Designing a minibinder against adenylyl-sulfate kinase

The target is adenylyl-sulfate kinase from Bacillales, with the sequence: MSCVVWLTGLSGSGKTTIAYALHDALHKRGVVSFVIDGDKVRKGLNSDLGFSPADRQENVRRIGALAKLLMDDGVLPIVASISPQREDRDRVRRQIGEDKFIEVYVNCPIEVCEQRDPKGLYKKVRMGEIQQFTGIHQTYEAPLHPDLVIKSDQVSVDEAVQSILPRLCNQLA

The starting minibinder has the sequence: HMTLFERLWSMKGFRQFYNKVVKNALAYYSPKQAKRIAKTVLKAMKVTDPKVQDQTFNKAAKTVENGLEEEDEDYYD

Structure prediction before any mutation:
């Protein structure tokens, strides 16, 4: 098994939900995978990092390094991270290998992300309690050539997983 | 003086993160496969001594099996 699924998109776009659903679907197919959840890694591996552009760059670099090690050990990494800077994702793509890096843009309009606001973060941003928030204070740079775009405001989680799986089967074959 | 394992395990952020890694791996995989995944994460954190890796995994696995892991706080990415 030698590929990485990289889910990028705004906070509240559904990246984490899709990542865990994909993991479950792969498990049912006998594929060993591991979700690298951007929120979880900030509690341990990346707990020294804030939300400046430089810190987000380092966060993405460290996540990419973990993904590379897992992939080399035969574990399919599923990354769920905003990863807002295109060059940071492209650097990981080069380190992983162009043919092994499956970039999935979870495209949800910011208005829908904010309406859903599953963690209450957009509310805090609008109240001025949070700064350095991607999509409002900091730019999100959508992928120019993603392997897949998921319009997560228009499709179910299961539909999203079903669109990802064929790309992995081709890689796995 | 404190061993490397004891220093690592005294760090709340590390314990919380690693317990989650082990919990998720054990929920889906055999103990052998879960251990392999969890030790790969330790390698990424520059914990490369196999003895320390075993101690850390075993402590986390026991913590998870006994339901003693600490709760997370919300973060944003």
């Amino acid at each position: 098994m030698s590929c990485v699924v990289w889910l990028t998109g705004l906070s509240g776009s559904g990246k984490t939900t899709i990542a865990y659903a994909l993991h479950d679907a792969l498990h049912k197919r006998g594929v060993v995978s591991f979700v690298i959840d951007g929120d979880k890694v900030r509690k341990g591996l990346n707990s020294d990092l804030g939300f400046s552009p430089a810190d987000r760059q380092e966060n993405v670099r460290r996540i990419g390094a973990l993904a590379k090690l897992l992939m080399d050990d035969g574990v399919l990494p599923i990354v769920a991270s905003i990863s807002p800077q295109r060059e940071d994702r492209d650097r990981v793509r080069r380190q992983i290998g162009e043919d092994k890096f499956i970039e999935v843009y979870v495209n949800c309009p910011i208005e829908v992300c904010e309406q859903r606001d599953p963690k209450g973060l957009y509310k805090k941003v609008r109240m001025g309690e949070i700064q350095q928030f991607t999509g409002i204070h900091q730019t999100y740079e959508a992928p120019l050539h993603p392997d897949l775009v998921i319009k997560s405001d228009q499709v179910s989680v299961d539909e999203a997983v079903q669109s990802i799986l064929p790309r992995l089967c081709n890689q796995l074959a | 003086h404190m061993t490397l394992f004891e220093r690592l395990w005294s760090m709340k952020g590390f314990r919380q993160f690693y317990n989650k890694v082990v919990k998720n791996a054990l929920a889906y995989y055999s103990p052998k496969q879960a251990k392999r995944i969890a030790k790969t994460v330790l390698k990424a954190m520059k914990v490369t001594d196999p003895k320390v890796q075993d101690q850390t995994f075993n402590k986390a696995a026991k913590t998870v099996e006994n339901g003693l892991e600490e709760e997370d706080e919300d973060y944003y990415d």

All structures and all gains or losses in binding described here are computed predictions, and none has been checked by measurement.

The first candidate applies Val41Phe/Asp74Tyr/Tyr76Glu to the starting design, which has no reliable placement on the target and hence no contacts to assign. The swaps are predicted to boost binding. Phe41, in the binder's third helix, lies against target Phe34, Leu66 and Leu70. In the binder's tail, Tyr74 meets target Lys119, while Glu76 forms a salt bridge with target Arg56 and hydrogen bonds with Arg42 and Thr134. A nonpolar anchor and a charged one plausibly fix the orientation together. This candidate becomes the template, the design on which further swaps are made.

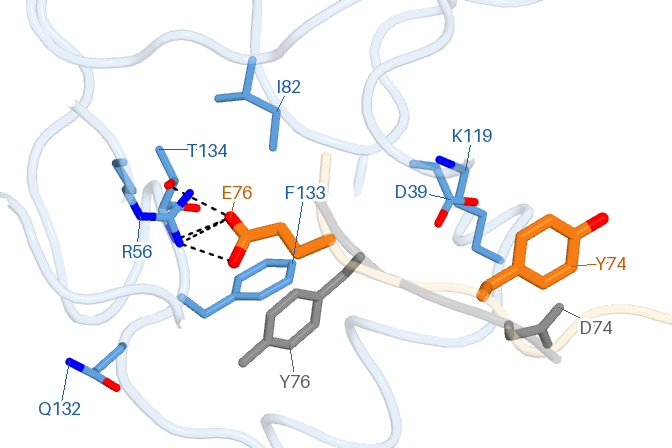
Tyr76Glu and Asp74Tyr, with old side chains in gray, new ones in orange and target residues, including Arg56, Lys119 and Thr134, in blue. In every panel, a dashed line is a polar contact in that particular model; a bond that most other predictions lack is treated as absent in the text.

Next comes Tyr29Lys/Asp72Glu/Tyr74Lys. Binder Tyr29 rests on target Val32 and hydrogen bonds to His23 and the Ser33 backbone, while Asp72 and Tyr74 touch target Lys43 and Lys119, respectively. Predicted affinity is far lower, and no dependable complex emerges. Likely liabilities are the loss of two aromatic rings and the positive charge placed beside target Lys119.

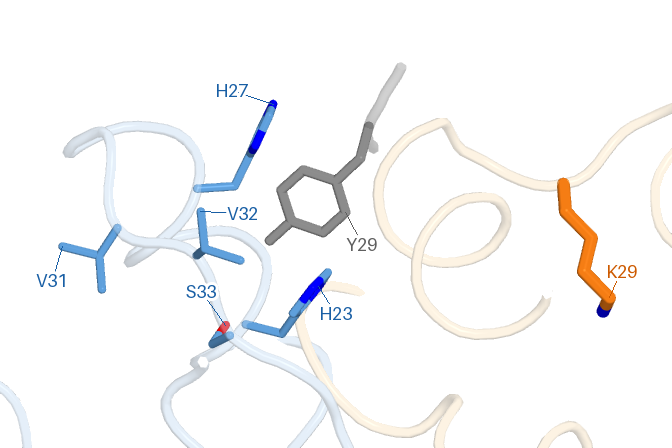
Tyr29Lys, laid onto the template's pose, near target His23, Val32 and Ser33.

Phe17Tyr/Ala44Thr adds a hydroxyl group at two helical positions. Binder Phe17 sits against target Lys40, Val41, Gly44 and Leu45, and Ala44 grazes target Leu45, Leu66 and Leu69. This is a much poorer predicted binder, with no trustworthy placement. Either hydroxyl may be costly to bury against these largely nonpolar surfaces.

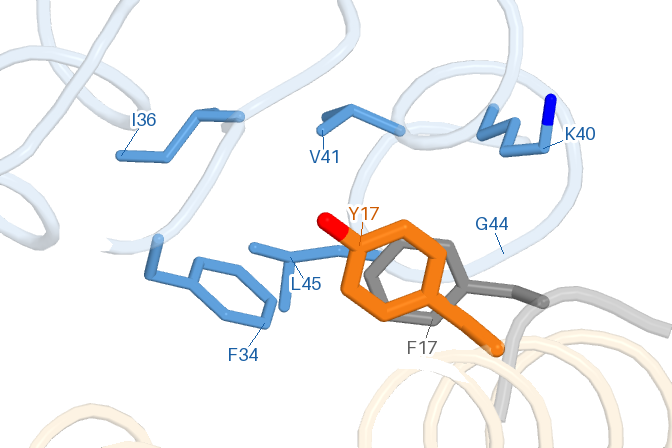
Phe17Tyr beside target Lys40, Val41, Gly44 and Leu45.

In Tyr18Ile/Phe41Ala/Lys59Gln, only one of the replaced binder residues has steady partners: Phe41, on target Phe34, Leu66 and Leu70. The candidate is far inferior by the score and cannot be positioned with confidence. Shrinking a phenyl-bearing side chain to a methyl group probably leaves that patch uncovered, although the other swaps could disturb the binder's own fold.

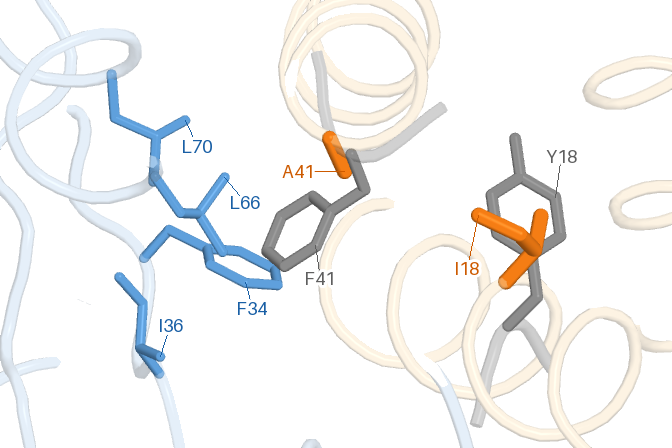
Phe41Ala and Tyr18Ile with target Phe34, Ile36, Leu66 and Leu70.

Tyr28Trp/Glu76Leu/Asp77Glu alters the second helix and the tail. Binder Tyr28 contacts target His23, Asp24 and His27, Glu76 pairs with target Arg56, and Asp77 pairs with target Arg42 while hydrogen bonding to Asn59, Ser81 and the Ile82 backbone. The combination is predicted to diminish binding sharply, leaving no well-defined complex. Leucine cannot make a salt bridge, and the larger residues at 28 and 77 may not fit their sites.

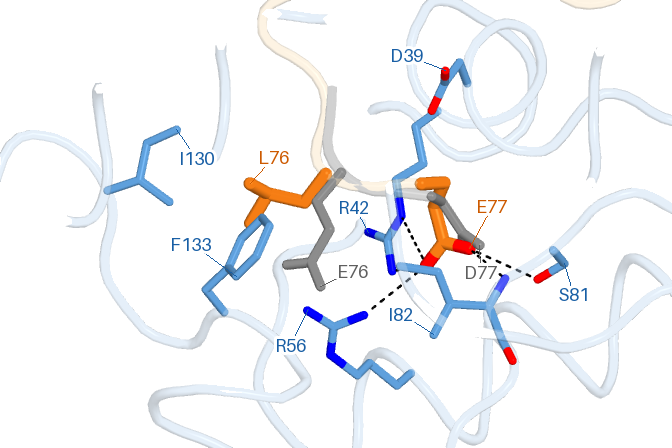
Asp77Glu and Glu76Leu among target Arg42, Arg56, Ser81 and Ile82.

The next candidate carries Lys20Trp/Thr40Ile/Glu71Asp. Binder Lys20 only brushes target Lys40, Thr40 touches target Leu69 and Leu70 and hydrogen bonds to Asp73, and binder Glu71 has no regular partner. Predicted affinity is far higher, and all three swaps enter the template. Trp20 spreads across target Phe34, Asp37 and Lys40, Ile40 keeps the threonine's neighbors without its hydrogen bond, and Asp71 gains a salt bridge and a backbone hydrogen bond to target Lys43. Added nonpolar contact and better charge pairing probably both help, though their shares cannot be separated.

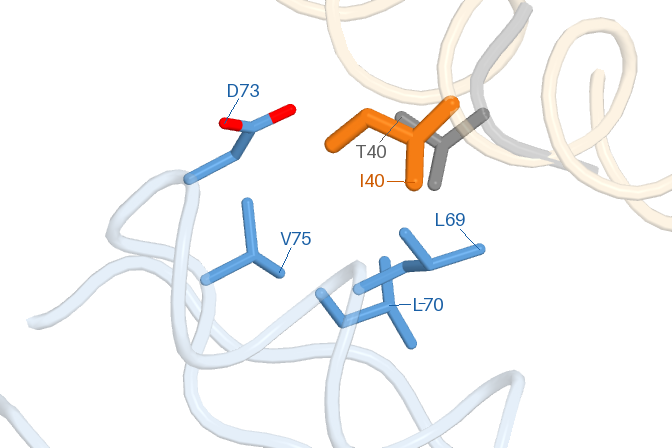
Thr40Ile next to target Leu69, Leu70 and Asp73.

Tyr28His/Glu73Asp/Tyr75Asp makes three binder side chains smaller. Tyr28 lies on target His23 and His27, Glu73 has a backbone hydrogen bond to target Lys43, and Tyr75 leans on target Arg42 and Lys43. The result is a much poorer predicted binder. His28 still reaches both histidines, but neither new aspartate holds a contact, and binder Tyr74 leaves target Lys119. The tail appears to need shape and reach as well as negative charge.

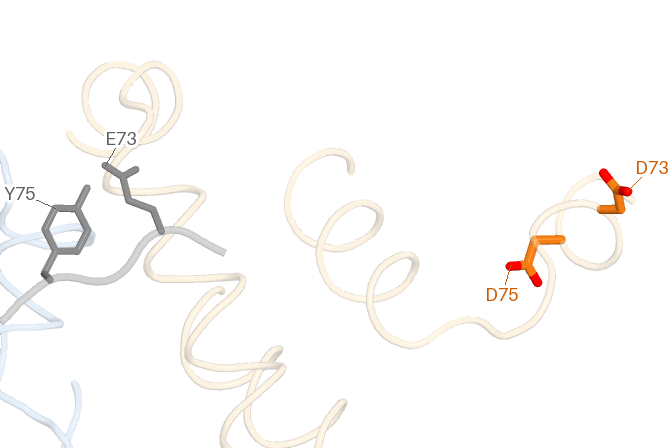
Tyr75Asp and Glu73Asp, with the old binder laid onto the new pose and no target residue close enough to draw.

With Asp71Glu/Glu76Tyr, both swaps fall in the tail. Binder Asp71 pairs with target Lys43, and Glu76 engages target Arg56 and Thr134 amid Phe51, Ile82 and Phe133. By the score, the candidate is far inferior. Neither new residue finds a steady partner, and binder Glu73 and Tyr74 lose contacts too. A bulky, neutral tyrosine is presumably a poor substitute for a carboxylate facing arginine.

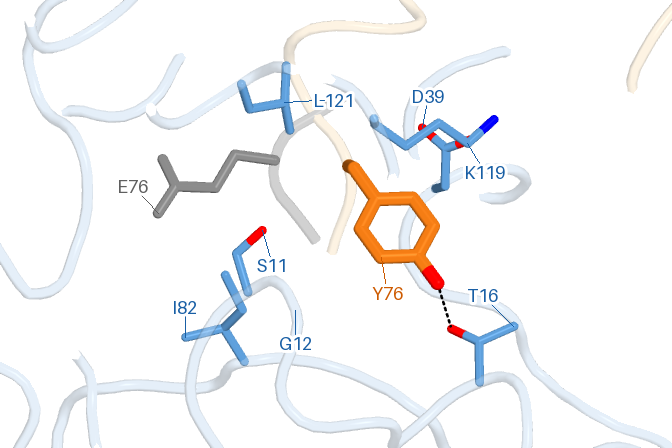
Glu76Tyr with target residues including Asp39, Ile82, Lys119 and Leu121.

Phe14Tyr/Arg36Val/Glu73Asp changes three separate segments. Binder Phe14 skims target Lys43 and Gly44, Arg36 hydrogen bonds to the backbone of target Asp73, and binder Glu73 has its backbone bond to target Lys43. Predicted affinity is much lower, and the binder's position becomes uncertain. Valine cannot replace the arginine's hydrogen bond and is less at home in a helix, which may explain part of the loss.

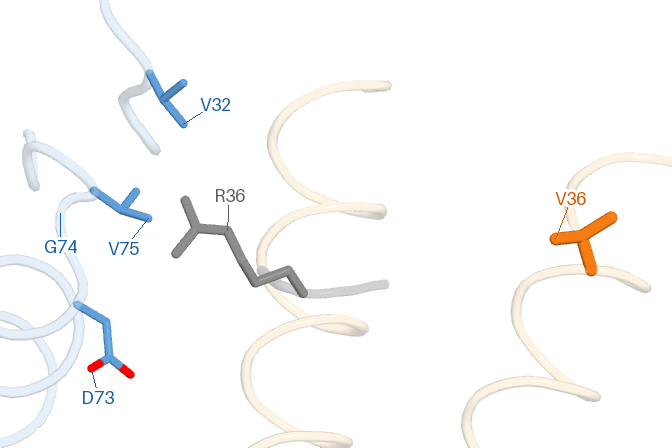
Arg36Val, laid onto the template's pose, near target Val32, Asp73 and Gly74.

In Gly13Tyr/Phe41Met/Glu76Leu, binder Gly13 starts in faint contact with target Lys43 and Gly44, Phe41 covers the patch around target Leu66, and Glu76 pairs with target Arg56. These swaps are predicted to diminish binding greatly, and no convincing arrangement remains. Leucine again removes the charge at 76, but crowding at 13 or a looser fit at 41 could also contribute.

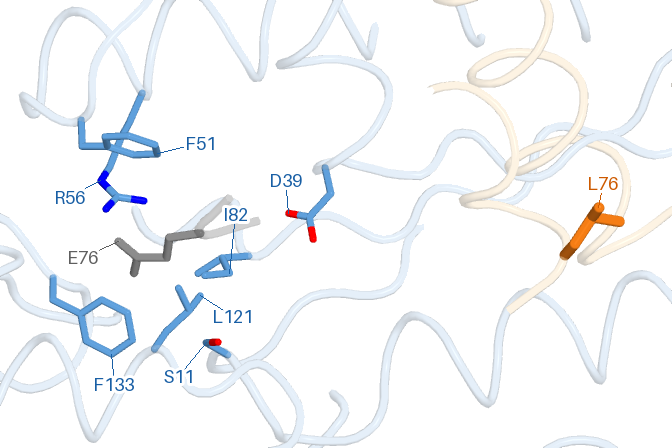
Glu76Leu, laid onto the template's pose, among target Phe51, Arg56, Ile82 and Phe133.

Asp71Glu/Tyr74Asp replaces the binder residues that meet target Lys43 and Lys119. Predicted affinity is essentially unchanged, and the template is kept. Glu71 has no steady partner, while Asp74 still touches target Lys119 but sits near the like charge of target Asp39. Elsewhere, the binder's own Lys43 gains a salt bridge with target Asp73, perhaps offsetting these costs. Positions 71 and 74 seem fairly tolerant, suggesting that Glu76Tyr was the more damaging half of the earlier pair.

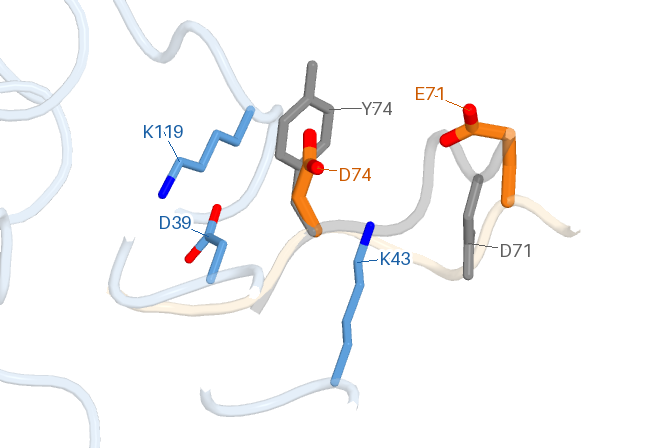
Tyr74Asp and Asp71Glu beside target Asp39, Lys43 and Lys119.

Phe17Asp/Tyr28Arg/Tyr29Trp exchanges three aromatic residues of the binder. Phe17 covers the target helix from Lys40 to Leu45, Tyr28 meets target His23 and His27, and Tyr29 contacts target His23, Val32 and Ser33. This is a far poorer predicted binder, without a reliable placement. Burying a charge at 17 is probably costly, and the other swaps may upset the fit around target His23.

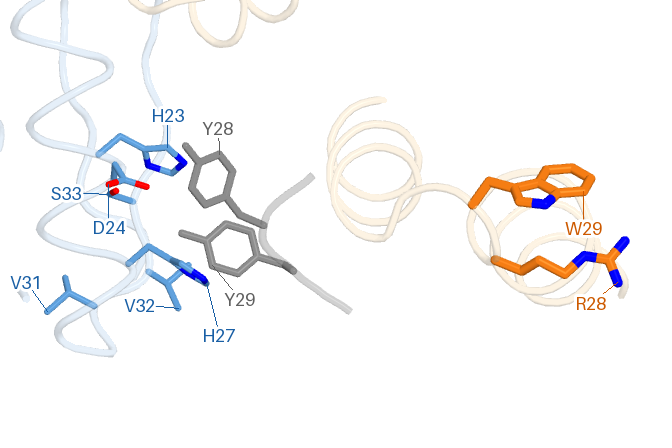
Tyr29Trp and Tyr28Arg, laid onto the template's pose, near target His23, His27 and Val32.

Asn24Asp/Tyr29Met changes binder Asn24, which lies on target Phe34, and Tyr29, which hydrogen bonds to the backbone of target Ser33. The candidate is much inferior by the score, and its contacts cannot be assigned. Methionine lacks the tyrosine's ring and hydroxyl, and aspartate brings a charge to a nonpolar surface. Either could be responsible.

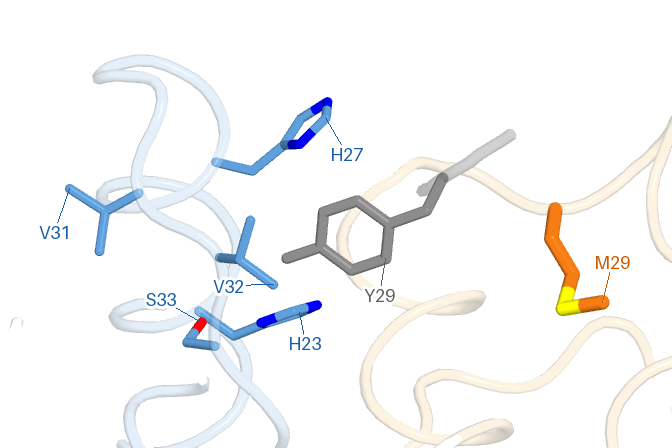
Tyr29Met, laid onto the template's pose, with target His23, Val32 and Ser33.

Phe17Leu/Gln33Leu puts a leucine in each of two binder helices. Phe17 touches target Lys40, Val41, Gly44 and Leu45, and Gln33 touches target Val32. The pair is predicted to boost binding and is carried into the template. Leu17 keeps all of those partners except Val41, and Leu33 stays on target Val32. Binder Tyr28 also gains a hydrogen bond to target Asp24, and Asp71 a salt bridge with target Lys40. Position 17 seems to need nonpolar character more than a ring, and leucine may suit the valine better than glutamine does.

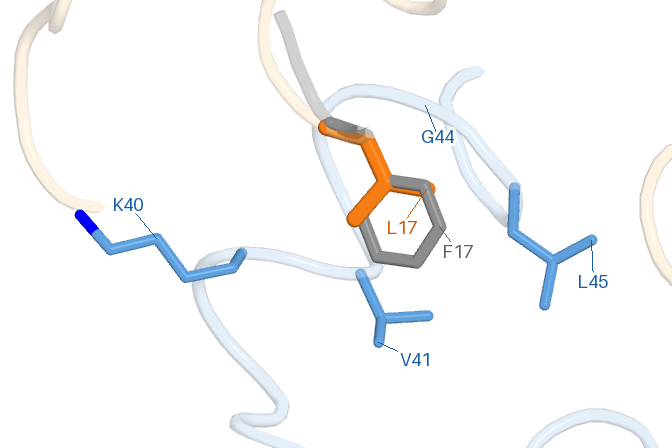
Phe17Leu with target Lys40, Val41, Gly44 and Leu45.

Trp20Asp/Ala25Val acts on the binder's second helix, where Trp20 spans target Phe34, Asp37 and Lys40, and Ala25 just reaches target Phe34. Predicted affinity is far lower, with no clear binding arrangement. Aspartate gives up the broad indole surface and may be repelled by target Asp37, while valine could crowd the contact or weaken the helix.

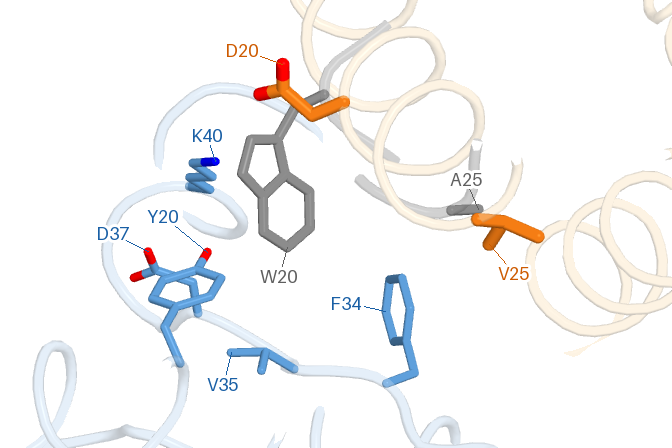
Trp20Asp and Ala25Val near target Phe34, Asp37 and Lys40.

Phe41Met/Asp77Gln replaces the binder's ring on target Phe34, Leu66 and Leu70, along with the acid that engages target Arg42, Asn59 and Ser81. The candidate is a poorer predicted binder. Met41 retains only target Leu66, and Gln77 moves to target Phe51, Ile130 and Phe133, making backbone hydrogen bonds with Arg56 and Thr134. These new contacts apparently do not repay the thinner nonpolar contact and the lost salt bridge.

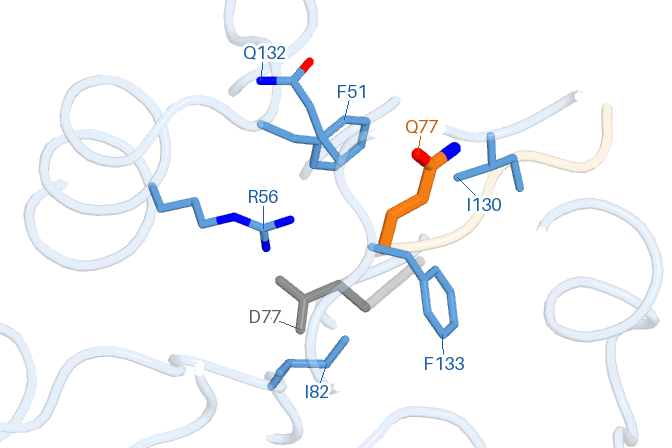
Asp77Gln, with the old binder laid onto the new pose, among target Phe51, Arg56, Ile130 and Phe133.

The best design overall combines Phe17Leu/Lys20Trp/Gln33Leu/Thr40Ile/Val41Phe/Glu71Asp/Asp74Tyr/Tyr76Glu. It is a far better predicted binder than the starting design, and its interface is modelled with confidence. Its sequence is: HMTLFERLWSMKGFRQLYNWVVKNALAYYSPKLAKRIAKIFLKAMKVTDPKVQDQTFNKAAKTVENGLEEDDEYYED

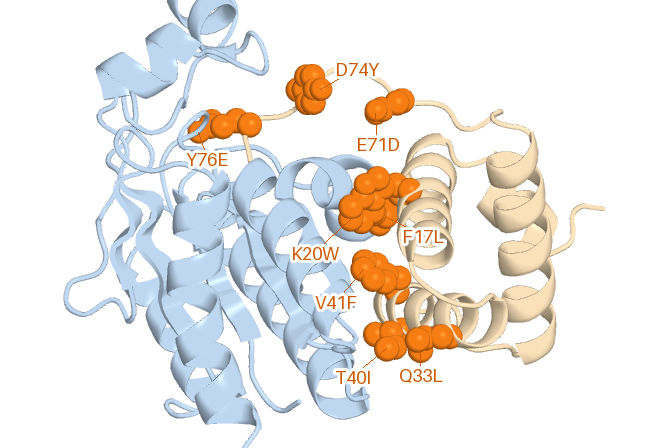
The whole complex, with the target in pale blue, the binder in pale orange and side chains that differ from the start as orange spheres.

Against this target, the predictions favor a largely nonpolar helical face joined to an acidic tail. On the helices, binder Trp20 and Phe41 gather around target Phe34 with Val21, Asn24 and Ile37. Binder Ile40 covers target Leu69 and Leu70, Leu17 meets target Leu45, and Leu33 meets target Val32. At the edges, the favored residues are tyrosines at binder positions 28 and 29, near target His23, and arginine at 36, opposite target Asp73.

In the tail, the predictions favor glutamate at 76 for target Arg56 and Thr134, aspartate at 77 for target Arg42, and tyrosine at 75 along target Arg42 and Lys43. Binder Asp71 pairs with target Lys40 and Lys43, and Glu73 with target Lys124, though positions 71 and 74 appear to allow some variation.

The predictions disfavor candidates that put polar or charged groups at binder positions 17 or 20, remove the ring at 41, replace Tyr28, Tyr29 or Arg36, shorten the side chains at 73 and 75, or neutralize the acids at 76 and 77. Because every candidate combines swaps, these preferences for individual positions remain inferences.